User: The target is the Miro domain of mouse mitochondrial Rho GTPase 2, and the binder is a nanobody.

Target: RSVLMCKVLGARGVGKSAFLQAFLGNSLGEARDPPEKFPLHTINTVRVNGQEKYLILCEVNADSLLDTSLDTTCDVACLMFDSSDPKTFVHCATIYKRYYMDGQTPCLFIASKADLPEGVAPPGLSPAEFCRRHRLPAPASFSCLGPAMPSTDVFTQLATMATF

Starting nanobody: QVQLQESGGGLVQPGGSLRLSCAASGSLLDVIEVGWYRQAPGKQREPVAISFVGEILYYAEPVKGRFTISRDNAQNKVYLQMNSLKPEDTAVYYCWLRKKGRISGSWGQGTQVTVSS

Modelled complex:
């Protein structure tokens, strides 16, 4: 397939919009057209094993996990949490258990705000331990403020997971 | 830069139909996304329909089932078929597209749609 859908889910304020904007362009320095918060999804190209793929990122705003209108269907799910706030991980784990755990959709947890000190998780509930227990990839890191580490590899990882 | 020009707007009664057309000055073959946006008086410009490459389509909730976006790459045109029009659809409608590899897109000049008795 040449066009892949990624739904980006997580609590308010974890950086979903910034993640989509980073994918749209590799820099936040220039004026945007349309504005950054508009639309709630974006598309760009990614290379997977030398082949050009199109990846759509769609931000899913769900403040309530009881929202029956929530459409979680996608080729790969991105579950974004703020690495400095453990409650946001619990939110993502709940989404995973409710919508993805018993299905075939690949899932990647992404720790945002990796430039901030990591929050303290309860014993046995760290993101890494959760992912190991559920046979998921280790959480990837994302920071739009980090100067040294390339964050673009996470988009390639999502597209690769959606392809294979 | 691709230049875009909308046409097909006008005055129509509630329940009527209009087809908007957007003519592009260049090829649509390298267009990664194209969309229709609208701006009602006193409101912000909002998405109406978006078509990504590969015919993946998104519609704003108020227009689902009533509006259809399409494009004709041979004629370099984008269309918005608007059925069952309501007074709240009254707005200036804009065509917008973004080419592969670009951060910014190109806007058309807009065409007025007025739904009124």
């Amino acid at each position: 397939r040449s066009v892949l859908m990624c739904k980006v889910l997580g609590a308010r304020g974890v950086g979903k919009s910034a993640f989509l904007q980073a994918f749209l362009g590799n820099s936040l320095g220039e004026a945007r057209d349309p504005p950054e918060k508009f639309p709630l999804h974006t598309i760009n190209t990614v290379r997977v094993n030398g082949q050009e793929k199109y990846l759509i990122l769609c931000e899913v705003n769900a403040d309530s996990l009881l929202d029956t209108s929530l459409d979680t269907t996608c080729d790969v799910a991105c579950l974004m949490f703020d690495s400095s706030d453990p409650k946001t991980f619990v939110h993502c784990a709940t989404i995973y258990k409710r919508y993805y755990m018993d299905g075939q959709t690949p899932c990647l947890f992404i720790a945002s705000k990796a430039d901030l000190p990591e929050g303290v998780a309860p014993p046995g509930l760290s993101p890494a331990e959760f992912c190991r227990r559920h046979r998921l990839p280790a959480p990837a890191s994302f920071s739009c403020l980090g100067p040294a580490m390339p964050s673009t590899d996470v988009f390639t990882q999502l597209a690769t997971m959606a392809t294979f | 830069q691709v230049q875009l020009q909308e046409s097909g707007g006008g005055l129509v009664q509630p329940g009527g139909s209009l087809r908007l057309s957007c003519a592009a000055s260049g090829s649509l073959l390298d267009v990664i996304e194209v969309g229709w946006y609208r701006q009602a008086p006193g409101k912000q410009r909002e998405p109406v329909a978006i078509s990504f490459v590969g015919e993946i389509l998104y519609y704003a909730e108020p227009v689902k089932g009533r509006f259809t976006i399409s494009r004709d790459n041979a004629q370099n045109k984008v269309y918005l078929q608007m059925n069952s029009l309501k007074p709240e659809d009254t707005a200036v409608y804009y065509c917008w597209l973004r080419k592969k590899g670009r951060i910014s897109g190109s806007w058309g000049q807009g065409t007025q749609v007025t739904v009124s008795s």

How does this design sit on the target?

Model: All structures and binding outcomes here come from computation rather than measurement. Numbering runs sequentially along each chain, not by an antibody scheme.

The nanobody's I32 and E33 in CDR1, and F52, V53, I56 and Y58 in CDR2, cover a strand surface that includes target H41, I43, Y54 and I56. In CDR3, R98 hydrogen-bonds to the backbone of target I43, and K100 forms a salt bridge with target E52. Binder W96 and W107 meet a target loop at D33 and P34.

User: Each round mutates the parent, the best design so far. What do I32→Q and I103→M do?

Model: They are predicted to impair binding severely. In the parent, I32 rests against target I43, N44 and Y54, while I103 in CDR3 touches target G25. The variant has no reliable placement. Polar glutamine may suit that largely hydrophobic patch poorly, but the mutations' effects cannot be separated.

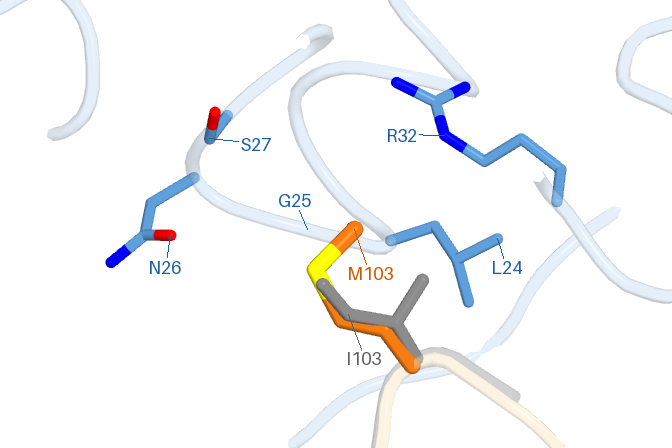
I103→M overlaid on the parent's pose near target L24, G25 and N26, with the old side chain gray, the new one orange and target residues blue. Dashes in these pictures mark polar contacts in a single prediction; some don't hold up in repeat predictions, and the text doesn't count them.

User: What about I32→V, Y58→Q and G105→R?

Model: The predicted effect is negative. The smaller V32 keeps target I43 and Y54 but loses N44. Q58 hydrogen-bonds to target H41, where tyrosine made side-chain contact. In CDR3, R105 turns a faint contact with target D33 into a salt bridge and reaches P39 and H41. However, the nanobody shifts, W96 leaves target P34, and framework R45 approaches the like-charged target K37. These costs may outweigh the new polar bonds.

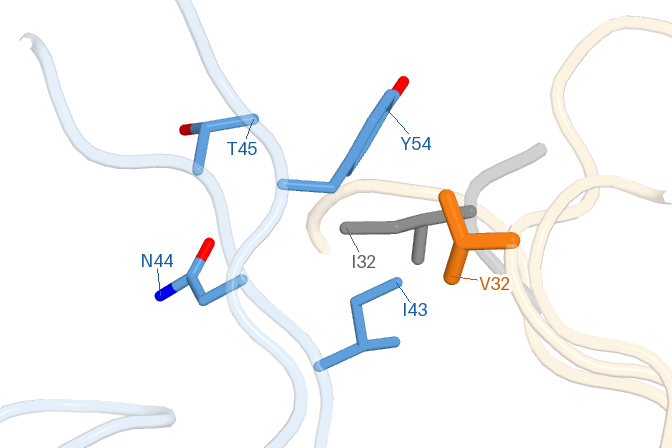
I32→V beside target I43, N44 and Y54.

User: And R98→P with K100→Y?

Model: This variant is predicted to bind far more weakly, with no dependable pose. Proline cannot reproduce arginine's side-chain bond to the target I43 backbone and may lose its reach to L24. Tyrosine lacks lysine's charge for pairing with target E52. Either loss could matter.

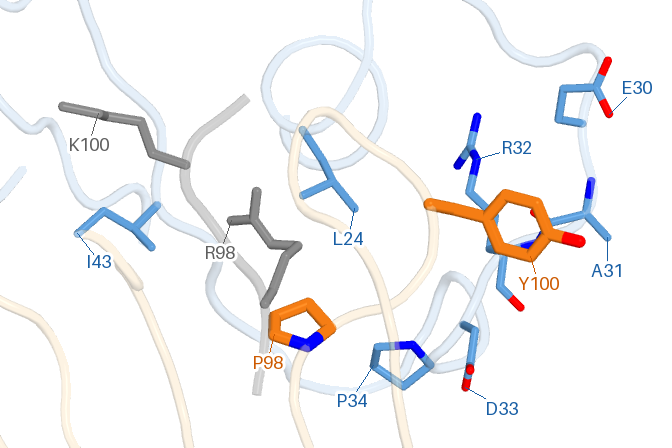
R98→P and K100→Y overlaid on the parent's pose, with target L24, R32 and I43.

User: What happens with E33→A alone?

Model: It is predicted to diminish binding sharply. The parent's glutamate lies against target I43, and with alanine no trustworthy pose emerges. The longer side chain may help fill the interface, though that contact hardly explains so large an effect.

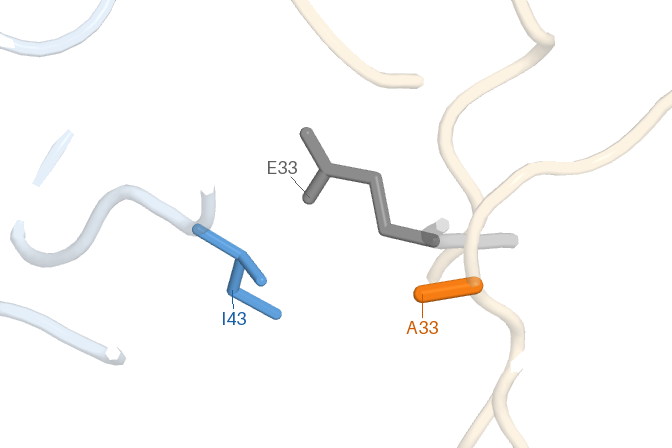
E33→A next to target I43.

User: How does I103→V fare?

Model: It is predicted to improve binding, so this variant becomes the parent. Valine keeps the contact with target G25 and adds the helix residue L24, while binder I50 moves from target P39 to H41. A shorter branched side chain may let CDR3 settle closer.

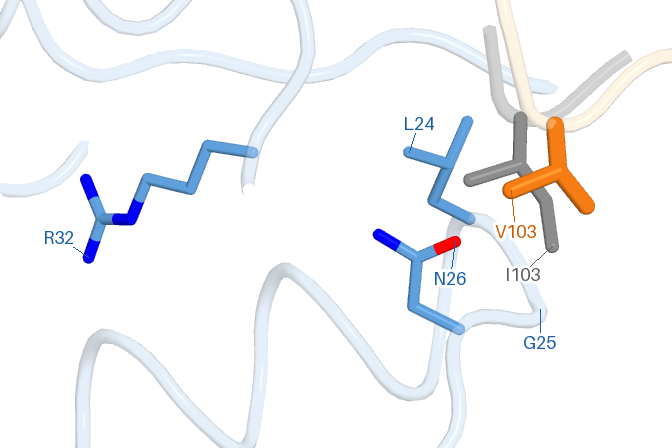
I103→V near target L24 and G25.

User: What do L28→I and E33→Q do to that parent?

Model: Together they are predicted to impair binding. Neither leucine nor isoleucine at CDR1 position 28 contacts the target consistently, and Q33 touches target I43 just as glutamate does. The contacts leave the decline unexplained.

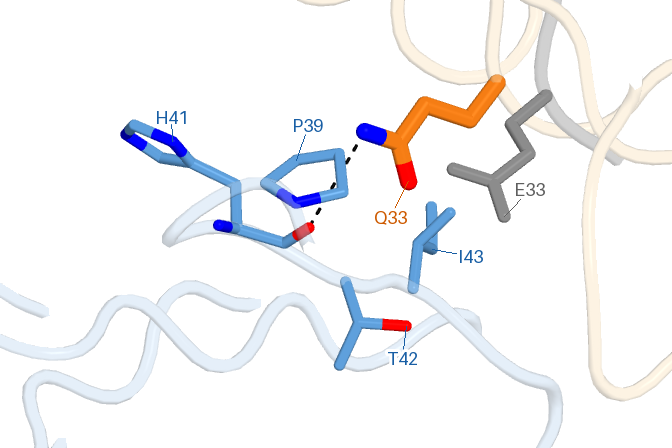
E33→Q with target H41, T42 and I43.

User: What about L29→S, Y58→V and S104→R?

Model: The trio is predicted to boost binding and is carried forward. Y58 lies against target P39 in this parent, whereas the compact V58 meets F38 and H41. In CDR3, R104 grazes target A31 and D33, where serine only grazes D33. CDR1 position 29 makes no lasting contact either way. The gain comes despite I50 losing target H41 and V103 losing L24, and no single mutation can claim it.

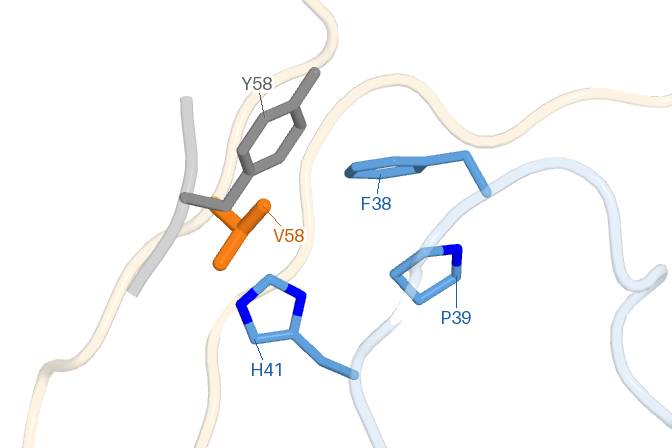
Y58→V among target F38, P39 and H41.

User: And L28→I with E33→Q on this new parent?

Model: Again the predicted effect is negative. Position 28 still has no stable contact, and position 33 keeps target I43. This time R98 loses target L24 and framework W107 loses its hydrogen bond to target D33, suggesting an indirect disturbance.

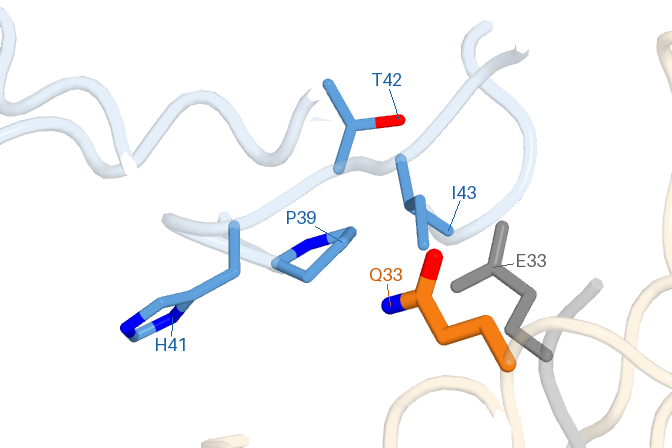
E33→Q near target P39, H41 and I43.

User: How does I50→Y turn out?

Model: It is predicted to impair binding greatly. The parent's isoleucine in CDR2 only brushes target F38 and P39, and the tyrosine variant finds no convincing placement. Light contact need not mean spare room, and the ring may be too bulky.

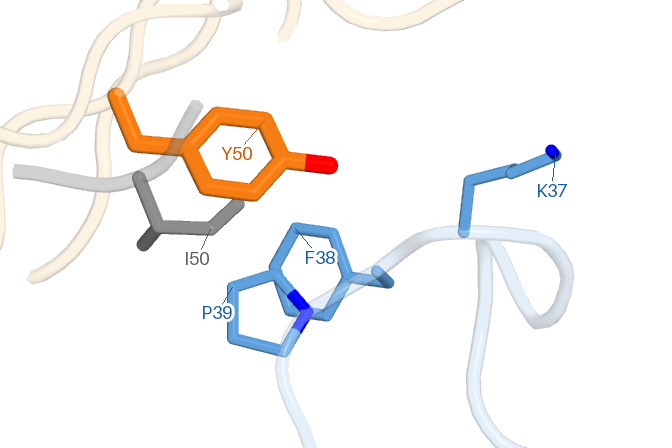
I50→Y beside target K37, F38 and P39.

User: What does V53→L do?

Model: The variant is predicted to bind much more weakly. Leucine keeps valine's contact with target Y54 and adds I43. Elsewhere, binder E46 and A60 gain target K37 and F38, but R98 loses target L24. The longer side chain may disturb the nanobody's seating, though the contacts alone do not account for the size of the drop.

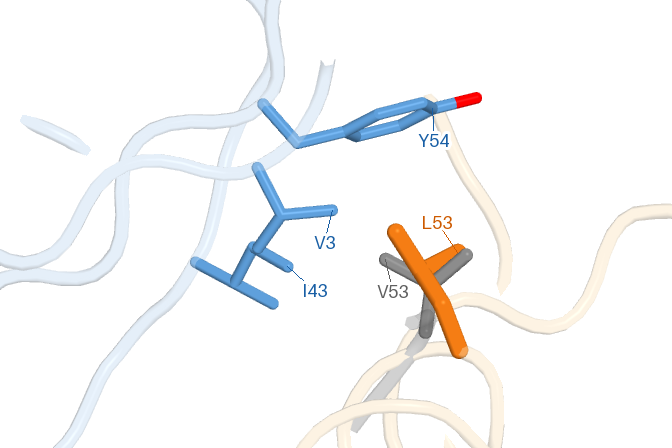
V53→L with target V3, I43 and Y54.

User: And R98→G?

Model: The predicted effect is strongly negative. Glycine gives up both the contact with target L24 and the bond to the I43 backbone. The nanobody shifts, separating I32 from target N44, Y37 from target P34 and V58 from target H41. This suggests that arginine holds the wider interface in register.

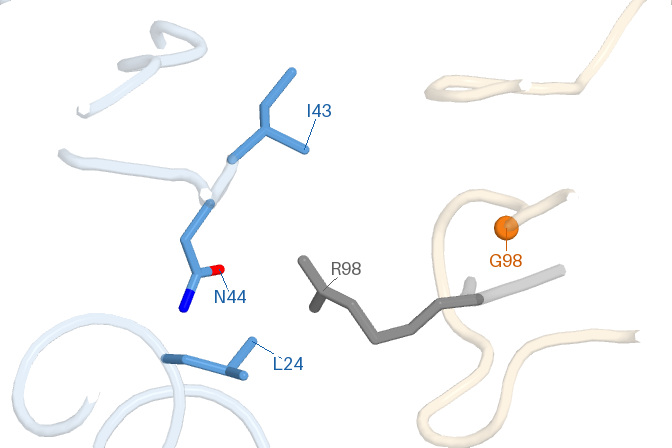
R98→G near target L24, I43 and N44.

User: What about K100→W?

Model: It is predicted to diminish binding drastically, leaving no reliable pose. The parent's lysine lies along target T45 and pairs with E52. Tryptophan is bulky and uncharged, so this site probably wants a slender, positive side chain.

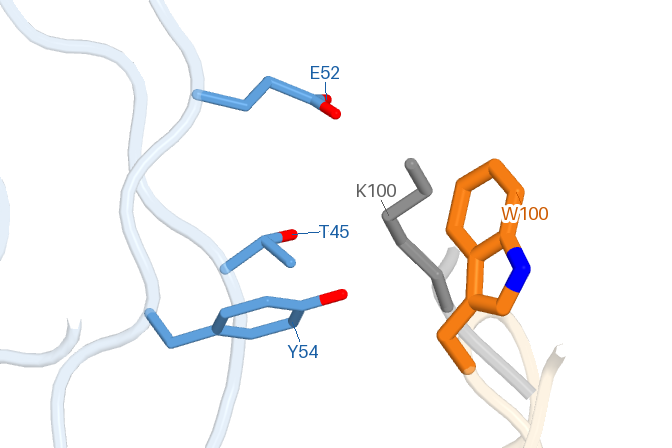
K100→W by target T45, E52 and Y54.

User: What follows from S29→L with R104→G?

Model: This pair is predicted to impair binding. Restoring leucine at 29 adds no steady contact. Glycine at 104 loses arginine's light touch on target A31 and D33, and the backbone hydrogen bond from binder G105 to target D33 disappears. A more flexible CDR3 could be responsible, but an effect of position 29 cannot be excluded.

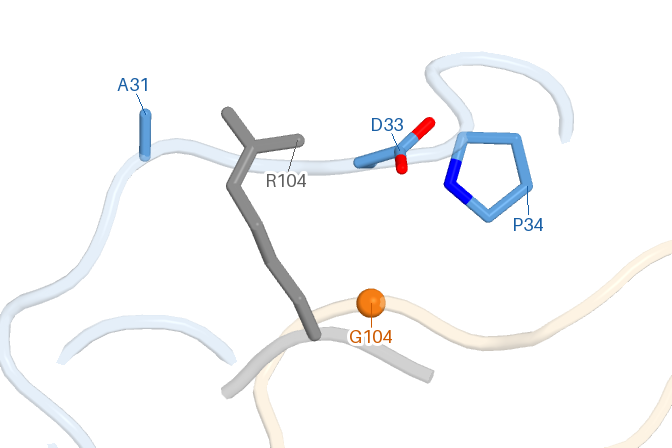
R104→G near target A31, D33 and P34.

User: How does R98→Y compare with the parent?

Model: It is predicted to bind far more weakly. Tyrosine meets target R32 instead of L24 and the I43 backbone. The pose moves, with I32 losing target N44, and both Y37 and W96 losing target P34. Bulk apparently cannot replace arginine's reach and hydrogen bonding.

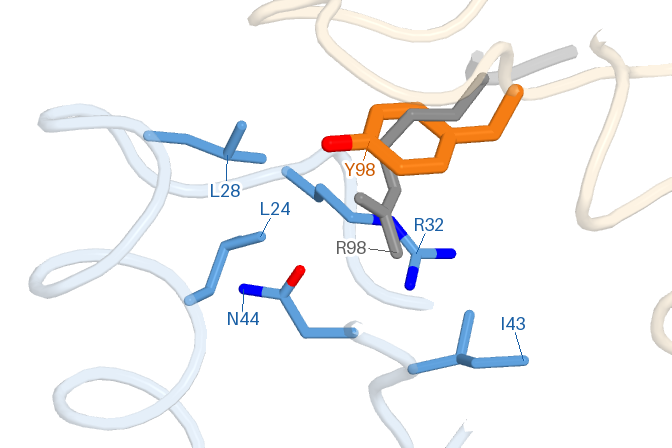
R98→Y among target L24, R32 and I43.

User: And I32→N with E33→A?

Model: Their predicted effect is severely negative, and no credible pose emerges. Asparagine puts a polar group where isoleucine covers target I43, N44 and Y54, while alanine shortens the neighboring contact with I43. E33→A alone has a similar effect on the starting design, so asparagine's share is unknown.

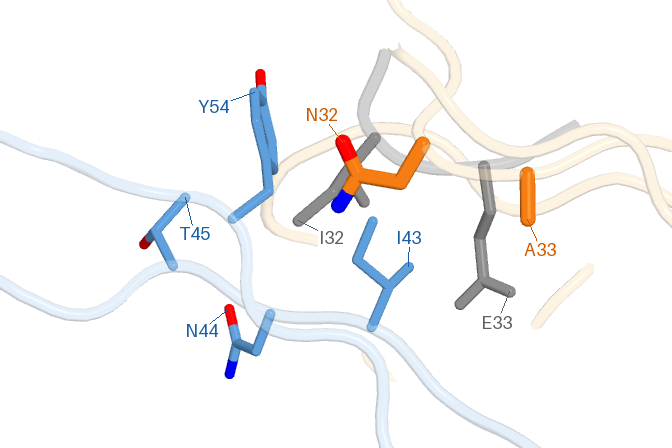
I32→N and E33→A beside target I43, N44 and Y54.

User: What about E33→Q with E55→D?

Model: This combination is predicted to improve binding and becomes the parent. Q33 loosens glutamate's contact with target I43, lightly skirting H41, T42 and I43. CDR2 position 55 has no persistent contact before or after. Framework P47 moves from target F38 to L40 and H41, and I50 regains H41, while I32 loses target N44 and Y37 loses target P34. Closer packing around H41 may explain the gain. Since E33→Q is unfavorable when paired with L28→I, its partner or background seems to matter, but neither mutation is tested alone.

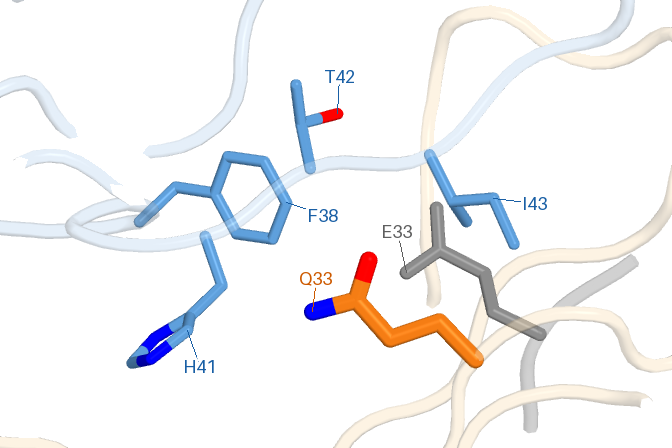
E33→Q near target F38, H41, T42 and I43.

User: Which design is best overall?

Model: The one just described, which is predicted to bind far more tightly than the start and has a well-defined modelled interface. It carries L29→S, E33→Q, E55→D, Y58→V, I103→V and S104→R.

Final nanobody: QVQLQESGGGLVQPGGSLRLSCAASGSLSDVIQVGWYRQAPGKQREPVAISFVGDILVYAEPVKGRFTISRDNAQNKVYLQMNSLKPEDTAVYYCWLRKKGRVRGSWGQGTQVTVSS

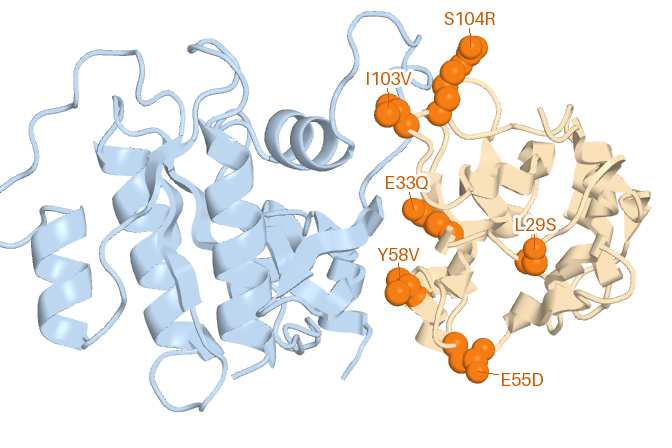
The whole final complex, with the target pale blue, the binder pale orange and side chains that differ from the start as orange spheres.

User: So what does this target want from a binder?

Model: The predictions favor close-fitting hydrophobic side chains over the target's strands. Binder I32, F52, V53 and I56 cover the patch around target I43, Y54 and I56, while binder P47, I50, F52 and V58 gather around target H41. In CDR3, they favor arginine at 98, reaching target L24 and the I43 backbone, and lysine at 100, pairing with target E52. Valine is preferred to isoleucine at 103. Arginine at 104 and glutamine at 33 are supported only in combination with other mutations.

The predictions argue against tyrosine at 50, leucine at 53, alanine at 33, and the tested replacements for R98 and K100. Polar residues at 32 also look risky, although they are never tested alone. On this surface, extra bulk or added contacts seem to count for less than a fit that preserves the hydrophobic patch and the polar anchors in CDR3.